# TIR Protein Minibinder: A Walk Through the Mutations

Our target is a TIR protein from the Bacteroidota/Chlorobiota group, and the binder is a 73-residue minibinder.

Target sequence: MKKIFISYSKQDLRLVNKFIEHLSALQRDGKVSHWYCSELEAGSVWNDEIQKHLEEADIACFMVSPNFMKTDYIHEHEIKKAFERKDKDPNFKIVPIILNFCRWTTVNNDLGKFTALPYTAKPVMDFKNQDMAWYIIEECLRLMIDNDLNPTGENFYNNQKLPTDVLKIYNRIVEGKVDNDNV

Starting binder, our first baseline: SIEERIQRMQYEAGNAIDDSKASPEEKVALQQLARSNADFVRSQSSEEAQREALRLAEAKNRQLIELARRLNQ

A model of the two together, with the target as the first chain:
């Protein structure tokens, strides 16, 4: 089971609570054991407790938003420490979760180099149905965790659990047949 | 820039999938394909390799968007 580190602005607590509901579902399914919440506000400082939980985590989730970006330098320090941890342990995962539009890719800690959830550049708040955004985030985390537990297993996109029409789409894209078969 | 092109294709895929009539499970599968395109580019060891990977990823992303629009019908 995976241990989760969550960093977020106190001002985003409503959205973070939705995320926690989905982590609770992952916990019930035996994917996640527990999580640590690093709730940030003005005056928040790096300390030994935060460092301990970041070092013990398997996955660090950064809940990115304009509010998060305004938490002084502390969010940048947590991200820097996460990169230091990833340099020591390639299995450690850094997952940006984009709550609302902001210029998060200009952060000096290179967080923008990671493919974000639900999508890079399409935040939760931009979804027509935000419940779908959270479902995508939960399922992507589930797939990431499952892939780590079976790293030599099948490509999860090619899994028999997908509906036939989606599997056809997946296979066509993977094979490139739509753009190259007119010889 | 490479990053700007990745963000554009991710945003375009996200909108096409969000607008589609695909089931929740299909939307997750399509999202994973879009993510795989971005991850492929980011995994390249040099900027030149990333540019070449990006051309392929953008072509796959256009196919993904077209298929998502078909599911909307």

The structures here are computed models, and whether a change helps, hurts or leaves binding alone is also a computed judgment, not a measurement.

## Y11→K + Q32→M + L67→E

We begin with a triple variant, Y11→K + Q32→M + L67→E, and it is predicted to impair binding badly. The baseline stays as it is. In that baseline, binder Y11, on helix 1, lies against target F101, A121 and K122 and hydrogen-bonds to D126. Q32, on helix 2, touches target L143, and L67, on helix 3, touches I173. The model finds no reliable placement for the variant, so we can't read its new contacts. A plausible factor is charge: Y11→K brings a positive group towards target K122, and L67→E puts a negative one beside an isoleucine. The three mutations can't be separated.

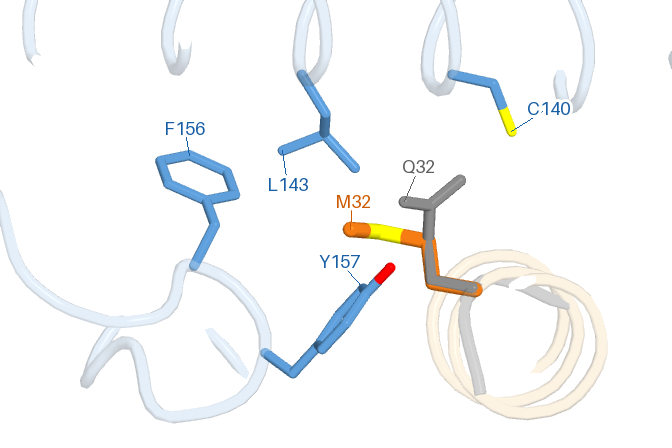
Close-up of Q32→M, laid onto the earlier design's pose, with the old side chain in gray, the new one in orange and target residues C140, L143, F156 and Y157 in blue. Throughout, dashed lines are the polar contacts of just the one model drawn; the description keeps to bonds found in a majority of the models.

## A29→I

Now a single mutation on helix 2, A29→I. The modelled interaction gets much weaker, and the baseline is kept. A29 makes only a light contact with target V166, and the variant has no dependable pose to compare. Isoleucine is greasy, which should suit a valine neighbor, so size is the likelier problem: there may be no room for a larger side chain here.

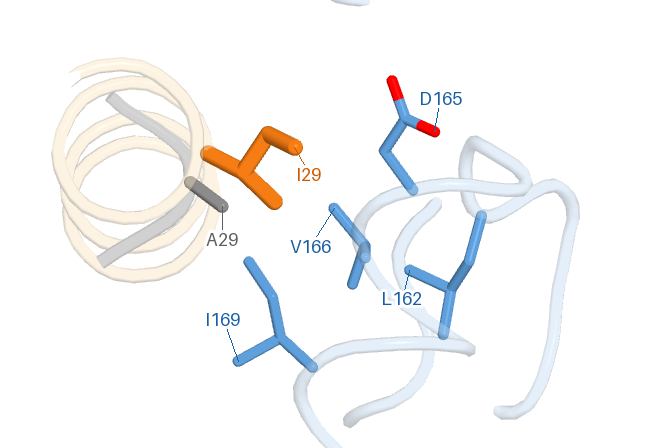
Close-up of A29→I with target residues L162, D165, V166 and I169.

## E26→R

E26→R, also on helix 2, swaps a negative side chain for a positive one. It ranks far worse, so we don't carry it forward. What is striking is that E26 has no steady contact with the target to lose. The variant's own placement is uncertain, and the contacts simply don't explain this result.

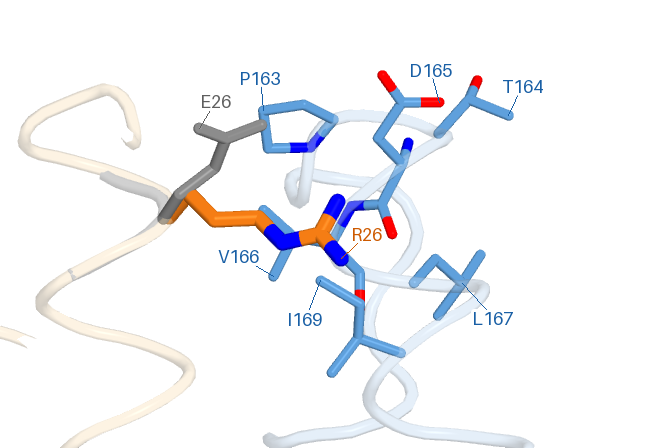
Close-up of E26→R, laid onto the earlier design's pose, with target residues P163, T164, D165, V166, L167 and I169.

## Q7→T

On helix 1 we try Q7→T, and the result is a large predicted loss. The baseline holds. Q7 hydrogen-bonds to target T105, in a loop, and rests against A121. In the variant the hydrogen bond is gone and only a faint touch on A121 remains. Threonine can also hydrogen-bond, so polarity alone isn't the issue; its shorter side chain probably can't reach T105.

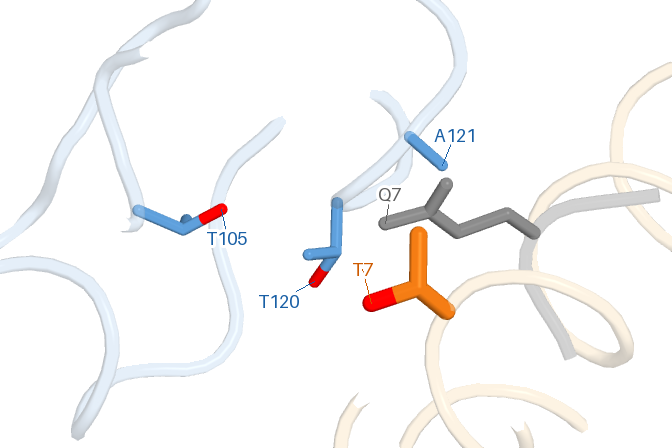
Close-up of Q7→T with target residues T105, T120 and A121.

## D18→S + S36→N + R70→Q

This variant combines D18→S, S36→N and R70→Q, and it is predicted to be strongly deleterious. We return to the baseline. D18, on helix 1, does a lot there: it forms a salt bridge with target K122, hydrogen-bonds to the backbone of K128, and touches K122 and F127. S36 only grazes target Y157, and R70 has no steady contact. The new pose is unreliable, but serine carries no charge and so can't replace the salt bridge. That makes D18→S a natural suspect, though not a proven one.

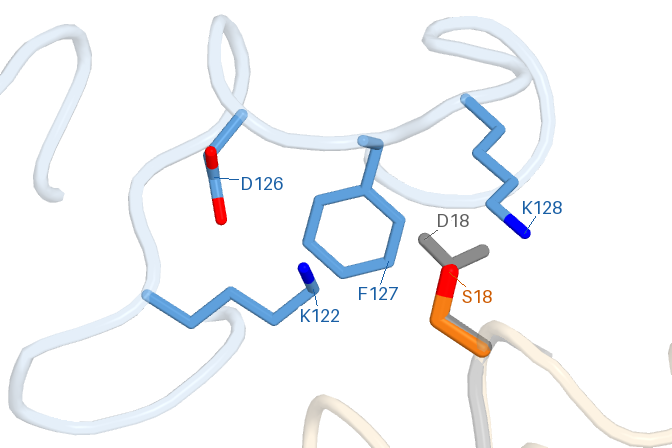
Close-up of D18→S, laid onto the earlier design's pose, with target residues K122, D126, F127 and K128.

## Q31→F

Q31→F sits in the middle of helix 2. It ranks worse, a clear loss but not among the severest, and the baseline stays. Q31 hydrogen-bonds to the backbone of target P118 and lies against Y119 and I136. Phenylalanine keeps both of those neighbors and adds F127, but its side chain can't hydrogen-bond. The binder also shifts: Y11 loses A121, I17 loses Y119, and R35 loses a hydrogen bond to the backbone of T115. The extra aromatic contact apparently doesn't repay those losses.

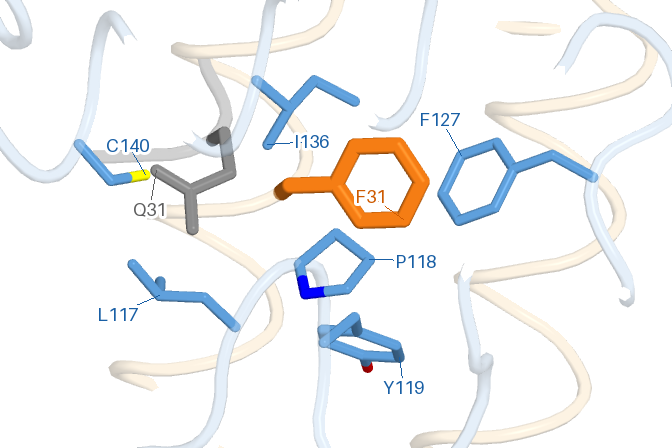
Close-up of Q31→F with target residues L117, P118, Y119, F127, I136 and C140.

## D19→P + R35→M + L71→M

With D19→P + R35→M + L71→M, the modelled interaction weakens greatly. None of the three is adopted. D19, on helix 1, forms a salt bridge with target K128. R35, on helix 2, hydrogen-bonds to the backbone of T115 and A116, while L71, near the binder's end, has no steady contact. No trustworthy pose emerges for the variant. Proline and methionine are both uncharged, so the lost polar and charged contacts may well matter, but we can't say which mutation does the damage.

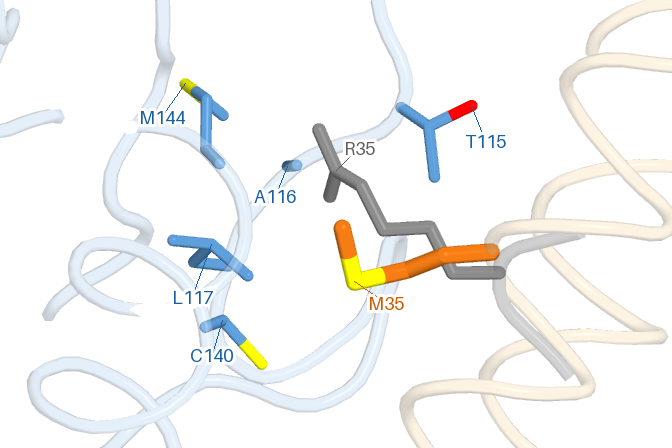
Close-up of R35→M, laid onto the earlier design's pose, with target residues T115, A116, L117, C140 and M144.

## Q32→V + R35→K + F40→Y

Three helix 2 mutations come together here: Q32→V, R35→K and F40→Y. This variant is predicted to improve binding, and it becomes the new baseline. Q32 touched target L143; V32 instead nestles among Y119, P163 and V166, a largely nonpolar setting that plausibly suits valine. K35 gives up arginine's hydrogen bonds to the backbone of T115 and A116 but still lies against T115 and now Y119. Y40 reaches N158 and Q160, where F40 had no steady contact. Elsewhere, Q10 and Q31 gain hydrogen bonds to the backbone of Y119, and Q31 trades one at P118 for one at T120. The gain belongs to the set; no single mutation can claim it.

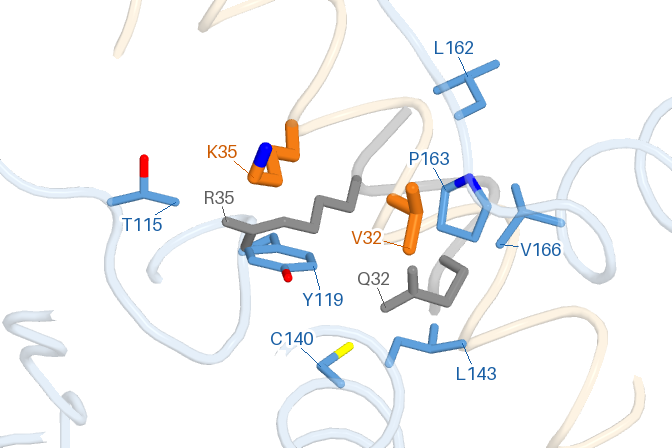
Close-up of Q32→V and R35→K with target residues T115, Y119, C140, L143, L162, P163 and V166.

## A13→K + L33→V + L67→Y

Working from the new baseline, we combine A13→K, L33→V and L67→Y. The variant ranks far worse and is set aside. A13 lightly touches target T120, L33 fits against V166 and Y170, and L67 meets I173 and K177. The new contacts can't be read with any confidence. Valine is smaller than leucine, so L33→V may leave a nonpolar contact underfilled, but the loss is shared among three mutations.

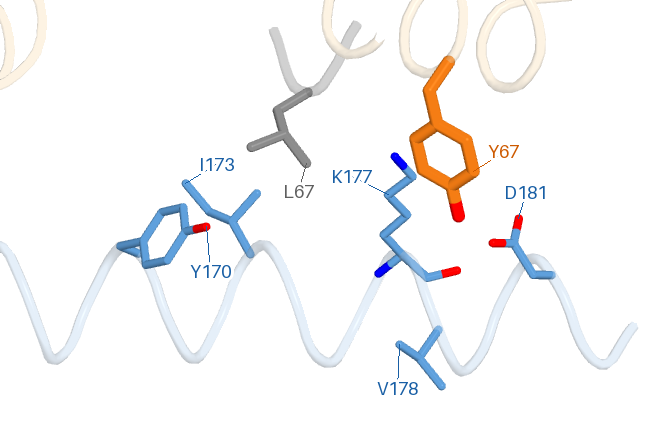
Close-up of L67→Y, laid onto the earlier design's pose, with target residues Y170, I173, K177, V178 and D181.

## K21→E

K21→E reverses a charge in the loop between helices 1 and 2. It is predicted to be neutral, and the baseline is unchanged. Neither lysine nor glutamate makes a steady contact with the target, which fits the flat result.

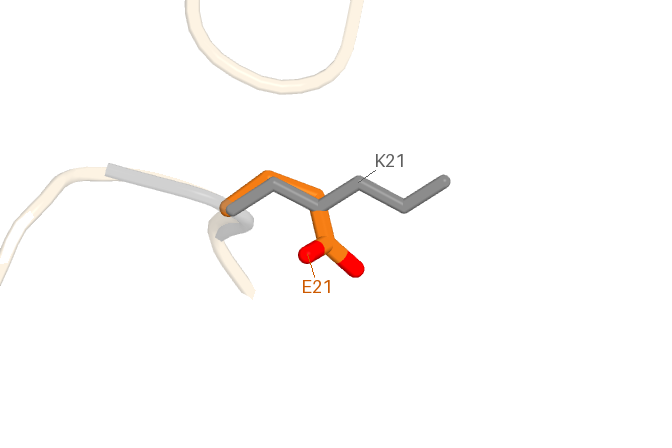
Close-up of K21→E, with no target residue near enough to be drawn.

## A34→P + Y40→N + E66→A

Next come A34→P, Y40→N and E66→A, and together they are predicted to be severely deleterious. The baseline survives. Y40 loses its contacts with target N158 and Q160, and A34 loses a slight touch on T120. E66 has no steady contact before or after. The whole pose moves, costing D18 its hydrogen bond to the backbone of K128, K27 its contact with M132, and L71 its contact with I173. Proline tends to disrupt a helix, so A34→P may contribute to the shift.

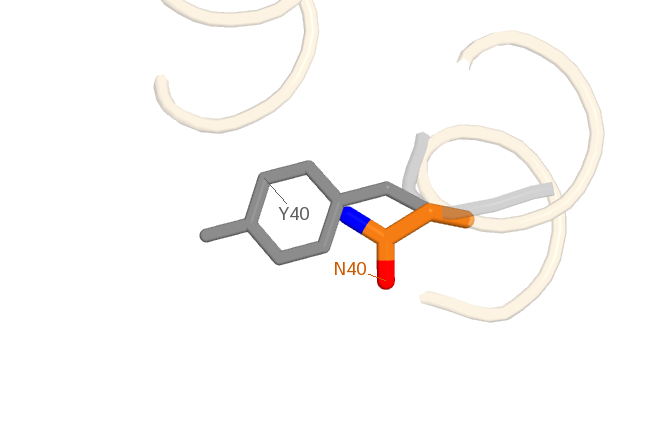
Close-up of Y40→N, with the old binder laid onto the new pose and no target residue near enough to be drawn.

## D19→N + V32→I + E66→D

D19→N + V32→I + E66→D brings another large predicted loss, so we keep the baseline. N19 has no charge, and the salt bridge to target K128 shrinks to a glancing touch. I32 keeps V166 but loses Y119 and P163, while Y40 loses N158. E66 again has no steady contact in either form. The missing charge pair is a reasonable partial explanation, but V32→I can't be cleared.

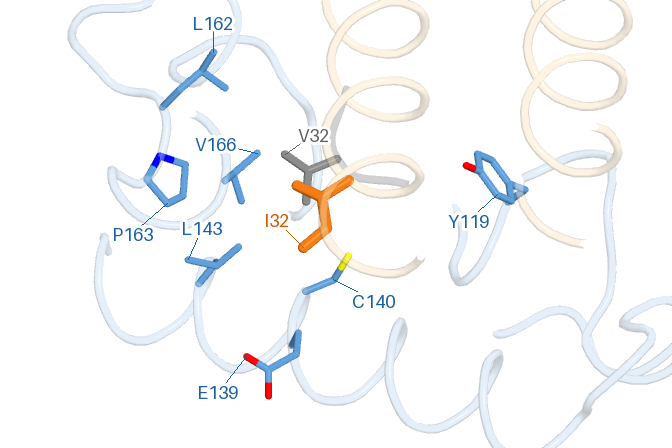
Close-up of V32→I with target residues Y119, E139, C140, L143, L162, P163 and V166.

## V28→H + S36→Y + Y40→M

This helix 2 variant, V28→H + S36→Y + Y40→M, ranks worse, and the baseline remains. V28 touches target Y135, I136 and E139; H28 keeps only E139 and adds C140. Y36 spreads over Y157, Q160, K161 and L162, more than S36 covered, yet S36's hydrogen bond to Q160 gives way to one with the backbone of K161. M40 retains N158 but loses Q160. More contact at position 36 doesn't rescue the set, perhaps because histidine is a more polar fit beside Y135 and I136.

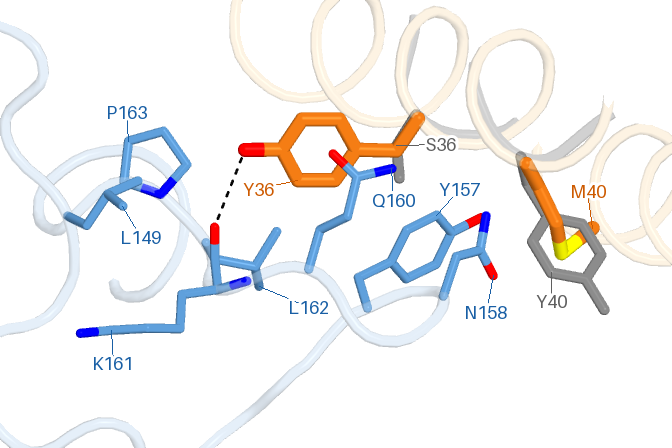
Close-up of S36→Y and Y40→M with target residues L149, Y157, N158, Q160, K161, L162 and P163.

## D19→Y + P24→N + E66→K

For D19→Y + P24→N + E66→K, the prediction is a large loss, and nothing is carried forward. Y19 still lies against target K128, but tyrosine can't supply the negative charge of the salt bridge. N24 keeps both of P24's neighbors, M132 and Y135. K66 makes no steady contact, and Y40 loses N158. The lost charge pair is the clearest change, though the mutations were only tested together.

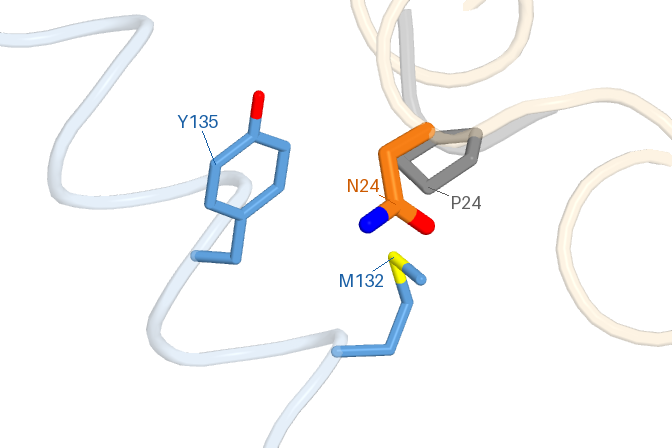
Close-up of P24→N with target residues M132 and Y135.

## K27→R

K27→R is a conservative swap on helix 2, one positive side chain for another. It ranks better, and R27 joins the baseline. Both residues touch target M132, and no other contact changes. The listed contacts therefore don't tell us why arginine is preferred.

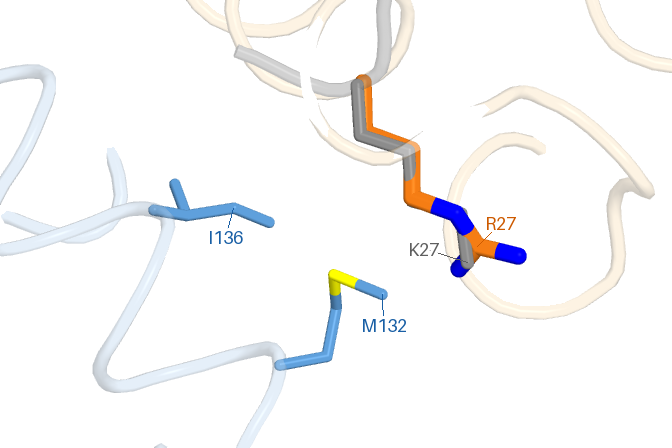
Close-up of K27→R with target residues M132 and I136.

## A29→N

Back to position 29, this time with A29→N. It is predicted to impair binding severely, so alanine stays in the baseline. A29 now rests against target I169. Asparagine's pose is uncertain, but it is both larger and more polar than alanine. Since isoleucine also fails here, limited space is the inference that fits both variants.

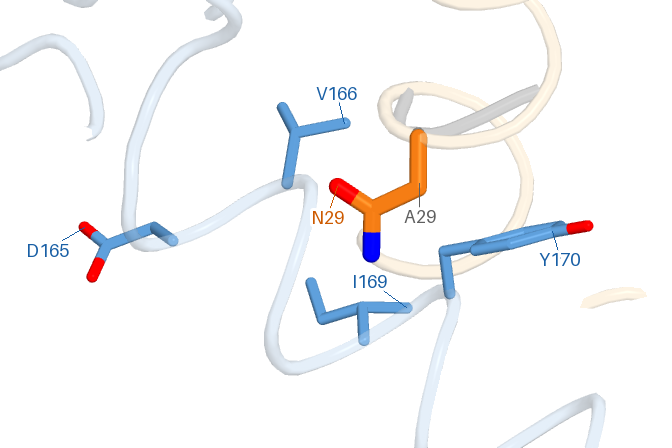
Close-up of A29→N, laid onto the earlier design's pose, with target residues D165, V166, I169 and Y170.

## A13→V + N15→Y + L64→P

This variant joins A13→V, N15→Y and L64→P. The result is a predicted loss, plain rather than extreme, and the baseline stands. Several contacts actually grow: V13 sits more firmly on target T120, Y15 touches K122 and D126 and hydrogen-bonds to D126, and P64 meets Y170. But N15's hydrogen bond to K122 disappears, and S36 loses its contact with Y157 and its hydrogen bonds to N158. Those polar losses may outweigh the added contact.

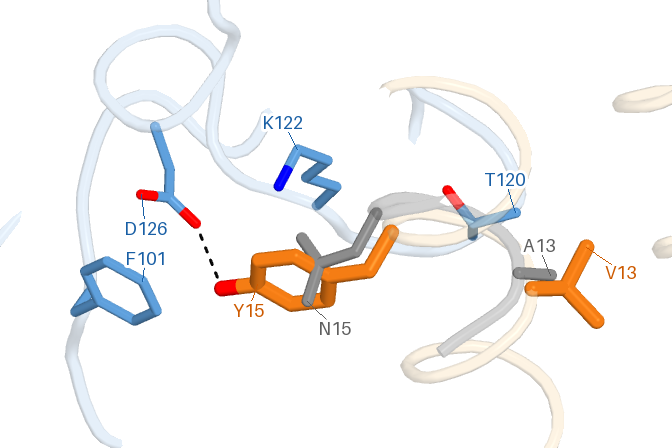
Close-up of N15→Y and A13→V with target residues F101, T120, K122 and D126.

## The final design

The best design is the last baseline, carrying K27→R, Q32→V, R35→K and F40→Y. It ranks far better than the starting binder, and its interface is predicted with confidence.

Final binder sequence: SIEERIQRMQYEAGNAIDDSKASPEERVALQVLAKSNADYVRSQSSEEAQREALRLAEAKNRQLIELARRLNQ

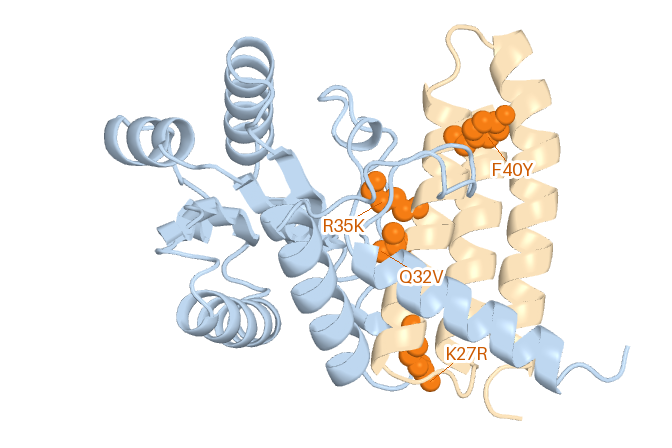
The whole final complex, with the target in pale blue, the binder in pale orange and the side chains that differ from the start as orange spheres.

## What this target wants from a binder

On helix 1, the predictions favor polar and acidic side chains facing the target's loops. Q7 is the clearest case, because shortening it alone is costly. D18 and D19 pair with lysines K122 and K128, and every replacement tried at either position sits in a variant that does much worse, though always with other mutations. Y11 and N15 also look worth keeping, with the same caution.

On helix 2, the predictions favor a small residue at 29, where both larger side chains fail on their own, and glutamine at 31, where phenylalanine alone is worse. Arginine beats lysine at 27. Valine at 32, lysine at 35 and tyrosine at 40 improve the design as a group. Leucine at 33, against Y157, L162 and Y170, and valine at 28 suit nonpolar surroundings, but their replacements were never tested alone. On helix 3, L67 fits against I173 and K177, and both variants that change it do much worse, again in company.

What to avoid, then, is bulk at 29, the loss of helix 1's hydrogen bonds and negative charges, and the assumption that more contact means better predicted binding. Leave E26 alone too: reversing its charge is predicted to be very costly, for reasons the contacts don't show. K21 appears free to change, at least to glutamate.